Designing a nanobody against a DUF2283 protein

The surface this nanobody covers is a stretch of strands and loops, where acidic side chains lie among hydrophobic ones. It belongs to a DUF2283 domain-containing protein from an unclassified Chloroflexota bacterium.

Target sequence: MKVEYDPKHDVMNIELISNATIAESVELDDGVILDYSENKKIVSIEVMGVRKRISPQTLEAISFTVVRES

Starting nanobody: EVQLVESGGGLVQPGGSLRLSCAASGRTDSIAFTGWFRQAPGQEREFVALIIFSSDSTDYSDSAKGRFTISRDNAKNTVYLQMNSLKPEDTGVYFCAAALDDDPLFRYWGQGTQVTVSS

Predicted starting complex, target first:
């Protein structure tokens, strides 16, 4: 999974499936696009207007955690 | 790679109309969606309109709804923004941007075209 943020243009892509080709895209209201493969899996998510949704501190400190049983 | 060139900007009176064009070259058959953005002096770049190439579905910012229409001409590899009922607050540089179906961030941007709405 790869997250790519362009601060100059304030656009983000969250890539769920690597090396996939978008066959269809669906716009949601409020600047979010879902990208689908030919087999109807979500391959990535596009987000516009990111700074209106996520604070600068959160953007600089994104973390990823797998929640596990101990 | 995709190259984008905007045109059609200019000076117009309030209430007037302009049509912007975004001509694409290069890997144009791989474009998944194209959008229009604008930036006024001292402001952040903001979303205006989006067209999804797989369905021709469109979306607009609140400020654009009802006044602006995005469309495309596949034969000319060109996306248009028809702007009606222009207001002084629409003044700014207008950019088109594209995302490819194999690299889907809005990675490709034109140089922009100036739109000035003034009496």
């Amino acid at each position: 999974m790869k997250v790519e943020y362009d601060p100059k243009h304030d656009v983000m892509n969250i890539e769920l499936i690597s090396n996939a080709t978008i066959a269809e895209s669906v716009e949601l209201d409020d600047g979010v696009i879902l990208d689908y493969s030919e087999n109807k899996k979500i391959v990535s998510i596009e987000v516009m207007g990111v700074r209106k949704r996520i604070s600068p501190q959160t953007l600089e400190a994104i973390s990823f955690t797998v929640v596990r049983e101990s | 790679e995709v190259q984008l060139v905007e045109s059609g900007g200019g000076l117009v009176q309030p209430g007037g109309s302009l049509r912007l064009s975004c001509a694409a070259s290069g890997r144009t058959d791989s474009i998944a969606f194209t959008g229009w953005f604008r930036q006024a002096p001292g402001q952040e770049r903001e979303f205006v309109a989006l067209i999804i190439f797989s369905s021709d579905s469109t979306d607009y910012s609140d400020s654009a709804k009802g006044r602006f229409t995005i469309s495309r001409d596949n034969a000319k590899n060109t996306v248009y923004l028809q702007m009606n009922s222009l207001k002084p607050e629409d003044t700014g540089v207008y950019f088109c941007a594209a995302a490819l179906d194999d690299d889907p961030l809005f990675r490709y941007w034109g140089q922009g075209t100036q739109v000035t709405v003034s009496s």

However plausible they seem, all structures and binding effects here are computed, not measured. Residues are numbered sequentially along each chain, not by an antibody scheme. Substitutions are always in the nanobody, and each design is compared with its parent, the best design so far.

In the starting nanobody, Thr58 grazes target Glu27, Phe106 rests on target Val11 and Met48, and Arg107 forms a salt bridge with target Glu4. Which binds more strongly, Thr58→His/Phe106→Ile/Arg107→Thr or the parent? The parent, by a wide predicted margin. The variant has no reliable pose, so lost CDR3 contacts are only a possible cause.

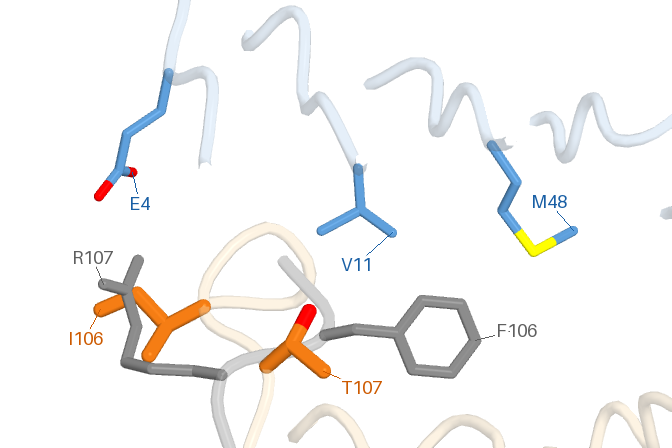
Phe106→Ile/Arg107→Thr near target Glu4, Val11 and Met48, with old side chains gray, new ones orange and target residues blue. These views use one predicted model apiece and draw its polar contacts as dashes; the text counts only contacts that most of the models share.

Is Thr58→Ser/Phe106→Ile, which alters the same Glu27 and Val11/Met48 contacts on the target but spares Arg107, favourable or unfavourable? Unfavourable, the prediction says, and again the pose is uncertain. Both designs share Ile106, suggesting that this parent relies on the ring, though neither isolates it.

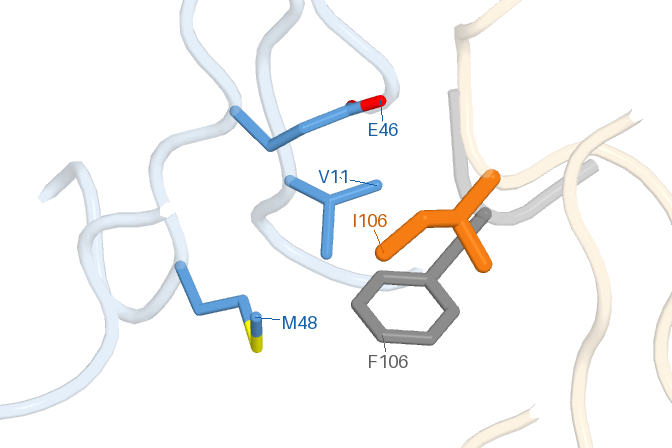
Phe106→Ile near target Val11, Glu46 and Met48.

Phe33 in CDR1 lies against target Ile33 and Glu46, while Ser54 in CDR2 hydrogen-bonds to the backbone of target Ser25. With Phe33→Ile/Ser54→Arg, is binding predicted to drop? Yes, it is. No dependable pose emerges, but isoleucine offers the nearby acids nothing, and arginine may crowd the strand.

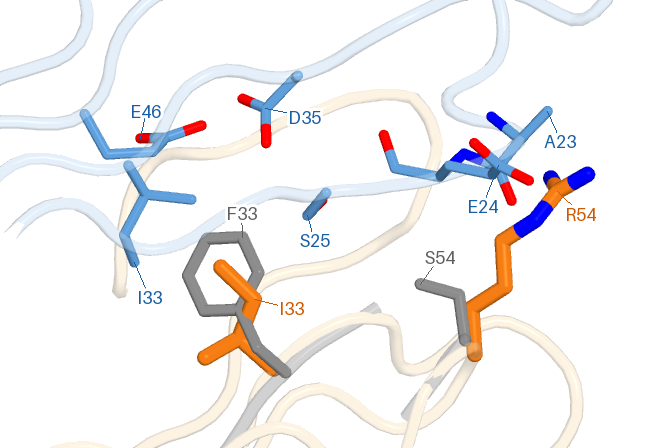
Phe33→Ile/Ser54→Arg near target Ser25, Ile33 and Glu46.

Is Ala32→Pro/Ser54→Asp, which changes a glancing contact with target Ile22 and that same backbone bond, a gain-of-affinity pair? No, predicted affinity falls sharply, with no settled pose. Proline may distort CDR1, and aspartate may be repelled by target Glu24.

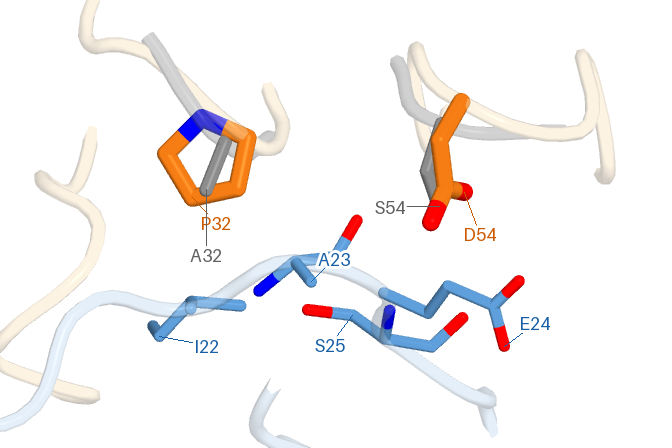
Ala32→Pro/Ser54→Asp near target Ile22, Glu24 and Ser25.

Should we expect a boost from Phe33→Arg/Ser54→Asn, again replacing the ring on target Ile33 and Glu46 and the hydroxyl bonded to target Ser25? Yes, a boost is predicted, and this becomes the parent. The pose shifts, and Arg33 forms salt bridges with target Asp35 and Glu46, hydrogen-bonds to target Ser25 and leans on target Ile22. Asn54 only brushes target Thr21, so charge pairing is the likelier source of the gain.

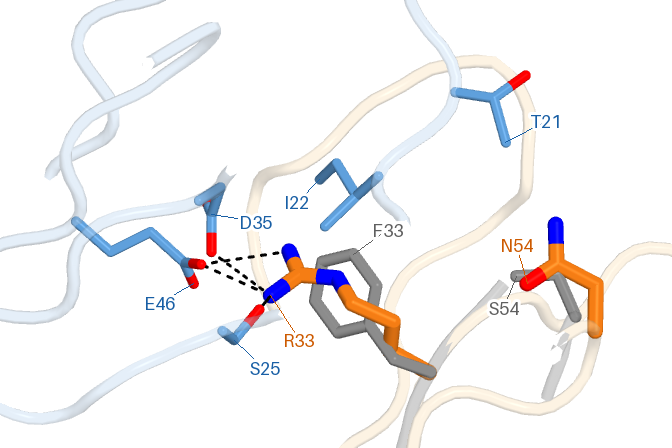
Phe33→Arg/Ser54→Asn near target Thr21, Ser25, Asp35 and Glu46.

Thr34 and Ala99 make no steady contact, and Ser55 bonds to the backbone of target Ala23. Would Thr34→Ser/Ser55→Thr/Ala99→Lys be worth keeping? No, modelled binding declines. Thr55 keeps the bond and adds packing. Lys99 settles on target Ile22 as Arg33 leaves it, and Pro104 loses target Glu15 and Ser44. The contacts single out no culprit.

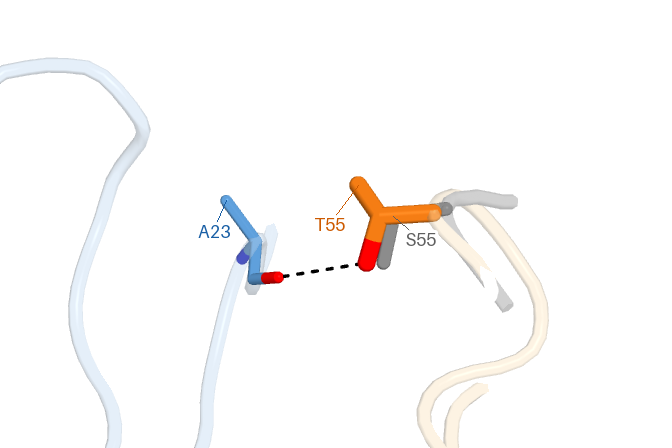
Ser55→Thr beside target Ala23.

In CDR3, Asp103 sits near the like charge of target Glu4, Arg107 pairs with that glutamate, and Leu105 covers target Glu4, Val11, Met12 and Asn13. How does Asp103→Tyr/Leu105→His/Arg107→Asn rank against the parent? The parent appears far stronger, and the variant cannot be placed reliably. Giving up both a hydrophobic contact and a salt bridge may outweigh any relief from repulsion.

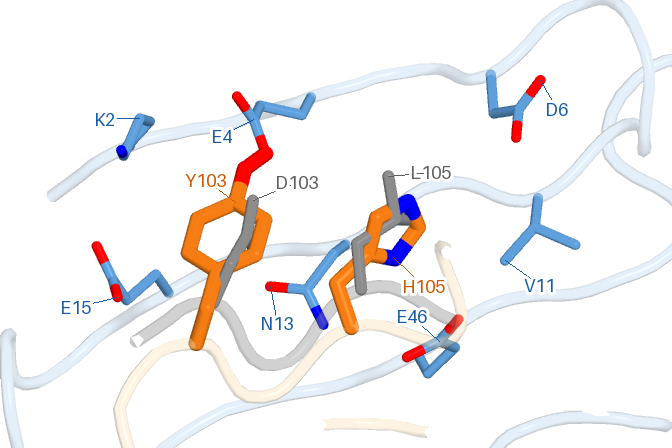
Asp103→Tyr/Leu105→His near target Glu4, Val11 and Asn13.

Ile52 lies along target Ile22, Ala23 and Glu24, Ser55 bonds to target Ala23, and Asp103 still faces target Glu4. Is Ile52→Val/Ser55→Thr/Asp103→Ser favourable or unfavourable? Favourable in the prediction, and all three carry forward. Val52 keeps target Ala23 and Glu24, Thr55 adds packing to its backbone bond, and Ser103 hydrogen-bonds to target Glu4. Turning a repulsion into a bond plausibly helps, though the credit cannot be divided.

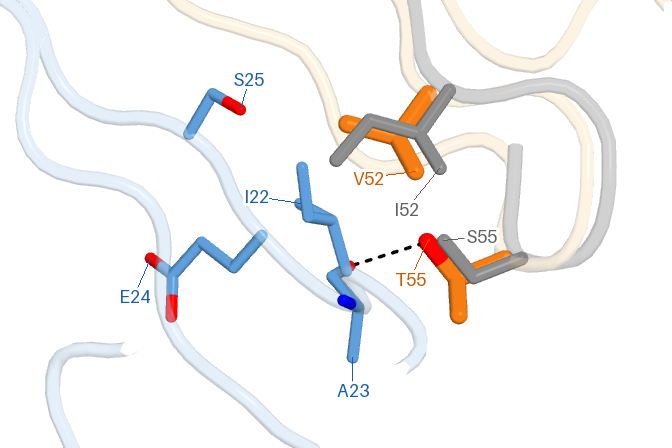
Ile52→Val/Ser55→Thr near target Ile22, Ala23 and Glu24.

Val52 touches target Ala23 and Glu24, Asn54 now bonds to the backbone of target Ile22, and Phe106 rests on target Glu46. Would Val52→Trp/Asn54→Trp/Phe106→Ala make binding drop? Yes, a steep drop is predicted, without a trustworthy pose. Two tryptophans probably overfill the space beside the strand, while alanine removes packing.

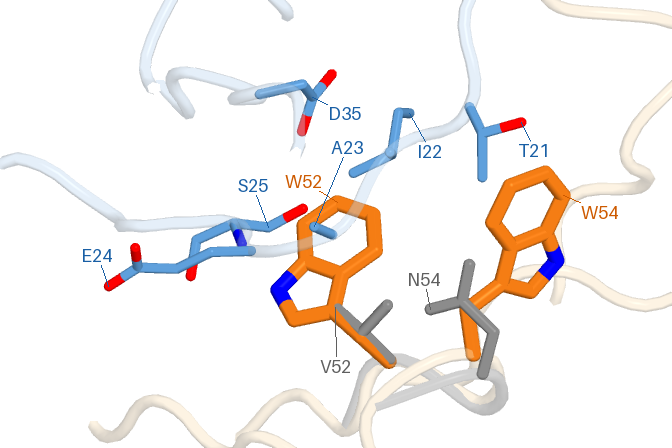
Val52→Trp/Asn54→Trp near target Ile22, Ala23 and Glu24.

Asp59 touches target Val26 and bonds to the backbone of target Glu27, and Leu105 covers target Val11, Met12 and Asn13. Does Asp59→Leu/Leu105→Asn gain affinity? No, computed affinity is much lower and the pose unresolved. Each swap seems mismatched: leucine's side chain cannot hydrogen-bond, and asparagine is poor at hydrophobic packing.

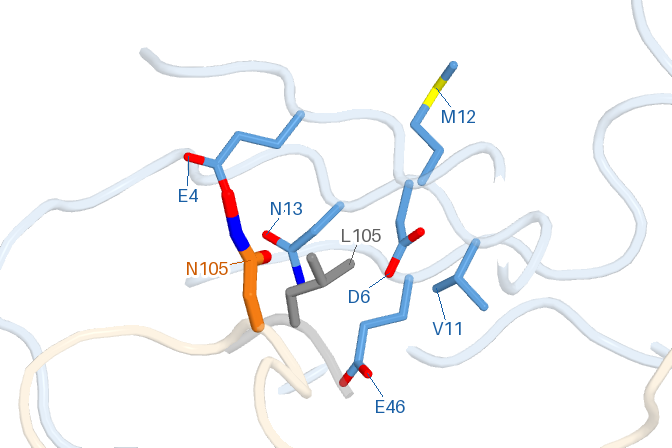
Leu105→Asn near target Val11, Met12 and Asn13.

Is a boost likely from Val52→Lys/Leu105→Ile/Phe106→Val, at residues that pack on target Ala23 and Glu24, Val11 to Asn13, and Glu46 respectively? No, expect a large decline. No firm pose explains it, though a long, charged side chain may fit poorly at 52.

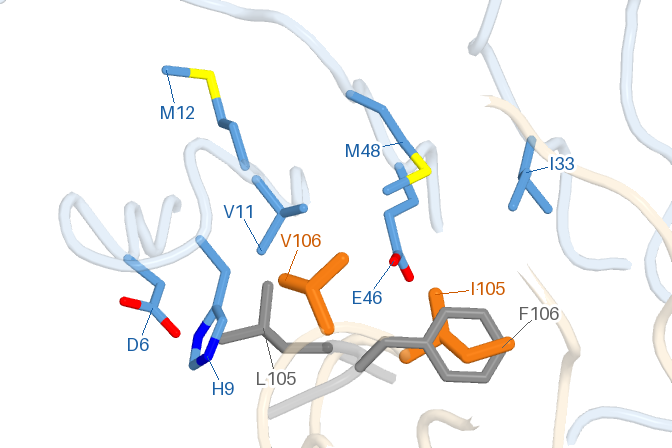
Leu105→Ile/Phe106→Val near target Val11, Met12 and Glu46.

Arg33 holds target Asp35 and Glu46, Val52 lies on target Ala23 and Glu24, and Pro104 meets target Asn13, Glu15 and Ser44. Is Arg33→Tyr/Val52→Ile/Pro104→Phe worth adopting? No, predicted binding falls heavily and the pose is doubtful. Tyrosine cannot form salt bridges, and losing proline may loosen CDR3.

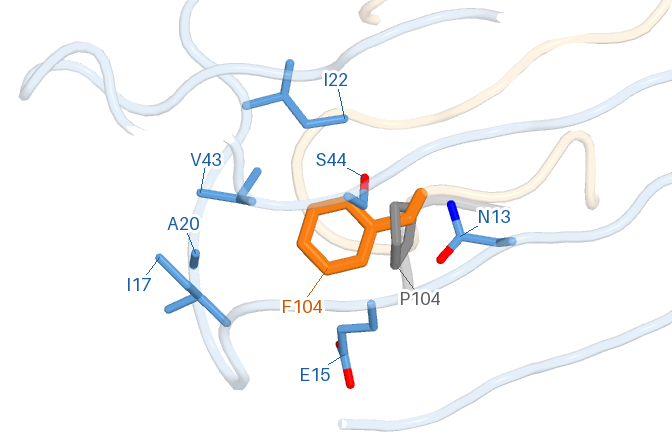
Pro104→Phe near target Asn13, Glu15 and Ser44.

Arg33→Tyr/Leu105→Val alters the partner of target Asp35 and Glu46 and the cover over target Val11 to Asn13. Which binds more strongly, variant or parent? The parent is predicted to be far stronger. Val105 keeps its packing and adds a backbone bond to target Glu46, whereas Tyr33 offers a hydrogen bond to target Asp35 in place of the salt bridges. The lost charge is the likelier cause.

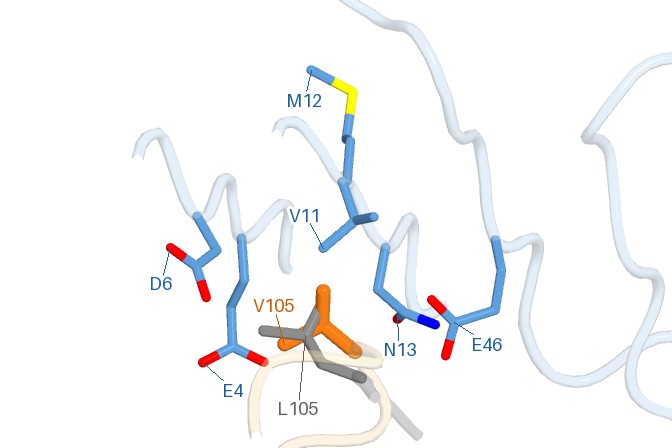
Leu105→Val near target Val11, Met12, Asn13 and Glu46.

Ala99 has no steady partner, and Phe106 rests on target Glu46. Is Ala99→Lys/Phe106→Leu favourable or unfavourable? Favourable, as modelled, making this the new parent. Leu106 keeps the contact, while Lys99 forms a salt bridge with target Asp35, bonds to target Asn13 and Ser44, and packs on target Ile22. These gains seem to outweigh the hydrogen bonds that Arg33 and Ser103 lose. Lys99 appeared earlier in a losing design, so its setting probably matters.

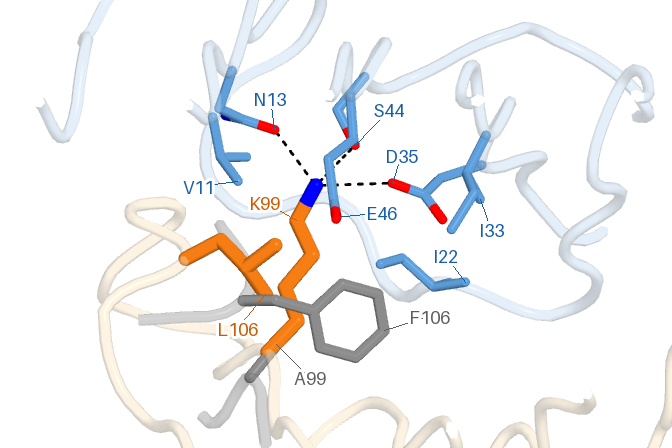
Ala99→Lys/Phe106→Leu near target Asn13, Asp35, Ser44 and Glu46.

Val52 now spans target Ile22 to Ser25, and Arg107 only skims target Asp6 and His9. Is binding predicted to drop with Val52→Phe/Arg107→Gly? Yes, and by a lot. Phe52 misses target Ser25, Gly107 barely reaches target Glu46, and binder residues 50, 54 and 55 all lose contacts. The ring may push CDR2 away, and glycine may slacken CDR3.

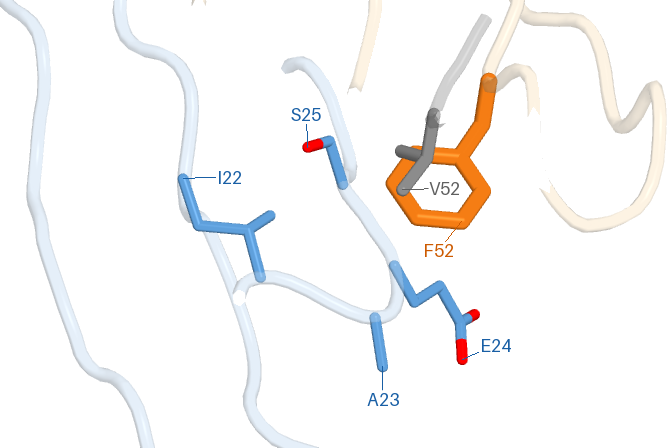
Val52→Phe beside target Ile22, Ala23, Glu24 and Ser25.

Does Val52→Ile/Leu106→Tyr, at residues lying on target Ile22 to Ser25 and on target Glu46, gain affinity? No, it reduces predicted affinity. Ile52 keeps the same partners, but Tyr106 leaves target Glu46 to graze target Glu4, and Leu50 and Asn54 lose packing. Either larger side chain could be disturbing the fit.

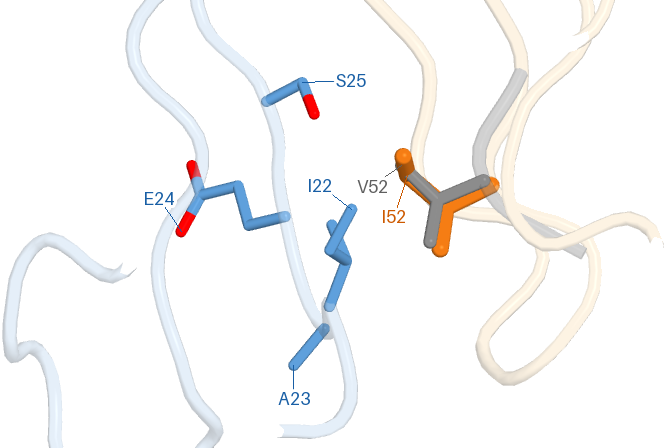
Val52→Ile beside target Ile22, Ala23, Glu24 and Ser25.

Arg33 bridges target Asp35 and Glu46 and touches target Ile33, Leu50 covers target Ser25 and Ile33, and Asp59 holds target Val26 and Glu27. Should we expect Arg33→Lys/Leu50→Thr/Asp59→Asn to boost binding? No, expect a decline. Lys33 keeps the salt bridges and Asn59 the backbone bond, but neither Lys33 nor Thr50 packs on target Ile33. Uncovering that hydrophobic residue probably accounts for the loss.

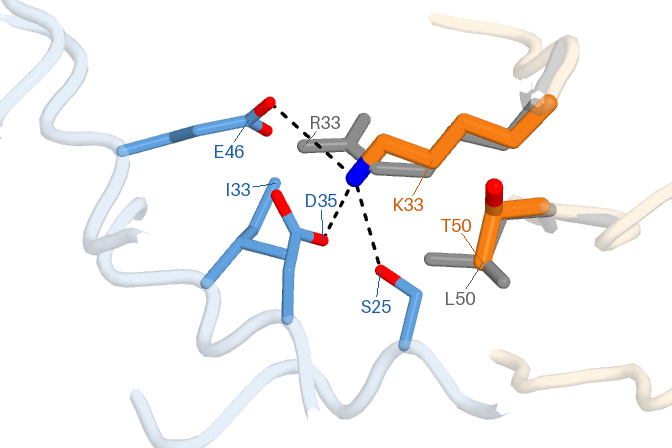
Arg33→Lys/Leu50→Thr near target Ser25, Ile33, Asp35 and Glu46.

Lys99 engages target Asn13, Ile22, Asp35 and Ser44, Leu106 rests on target Glu46, and Arg107 skims target Asp6 and His9. Would Lys99→Leu/Leu106→Ile/Arg107→Thr be worth keeping? Yes, predicted binding improves. Leu99 touches the target only lightly and Ile106 has no steady contact, but Thr107 hydrogen-bonds to target Asn13 and Glu46. Trp109 gains target Val11 and Met48, and Pro104 gains target Glu4, suggesting that CDR3 has reseated. Ile106 and Thr107 fared poorly together on the starting nanobody, so their value seems to depend on their surroundings.

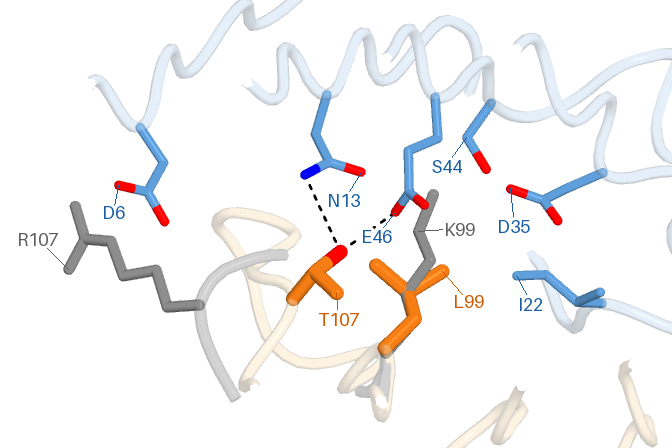
Lys99→Leu/Arg107→Thr near target Asn13, Asp35 and Glu46.

This last design is the best overall, with a confidently modelled interface and far stronger predicted binding than the start. It carries Arg33, Val52, Asn54, Thr55, Leu99, Ser103, Ile106 and Thr107.

Final nanobody: EVQLVESGGGLVQPGGSLRLSCAASGRTDSIARTGWFRQAPGQEREFVALIVFNTDSTDYSDSAKGRFTISRDNAKNTVYLQMNSLKPEDTGVYFCAALLDDSPLITYWGQGTQVTVSS

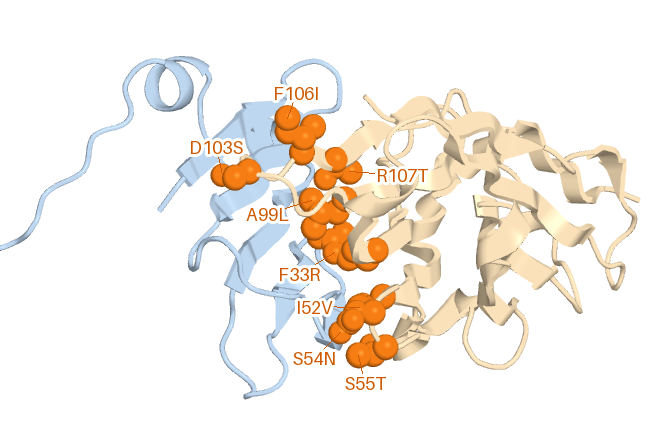
The final complex, with the target pale blue, the nanobody pale orange and side chains that differ from the start as orange spheres.

The predictions favor a positive charge at binder position 33, preferably arginine, paired with target Asp35 and Glu46, and Leu50 helping to cover target Ile33. Along target Thr21 to Glu27, they favor compact residues: valine at 52, asparagine at 54, and backbone hydrogen bonds from Thr55 and Asp59. In CDR3 they favor keeping Pro104 and Leu105, with small hydroxyl side chains at 103 and 107, while framework Phe37 and Trp109 cover target Met48. Positions 99 and 106 depend on context.

The predictions disfavor bulky or charged residues at 52, tyrosine at 33, polar residues at 105, and acids close to the target's glutamates. Because the substitutions came in groups, these preferences are inferences about combinations, not proven effects of single residues.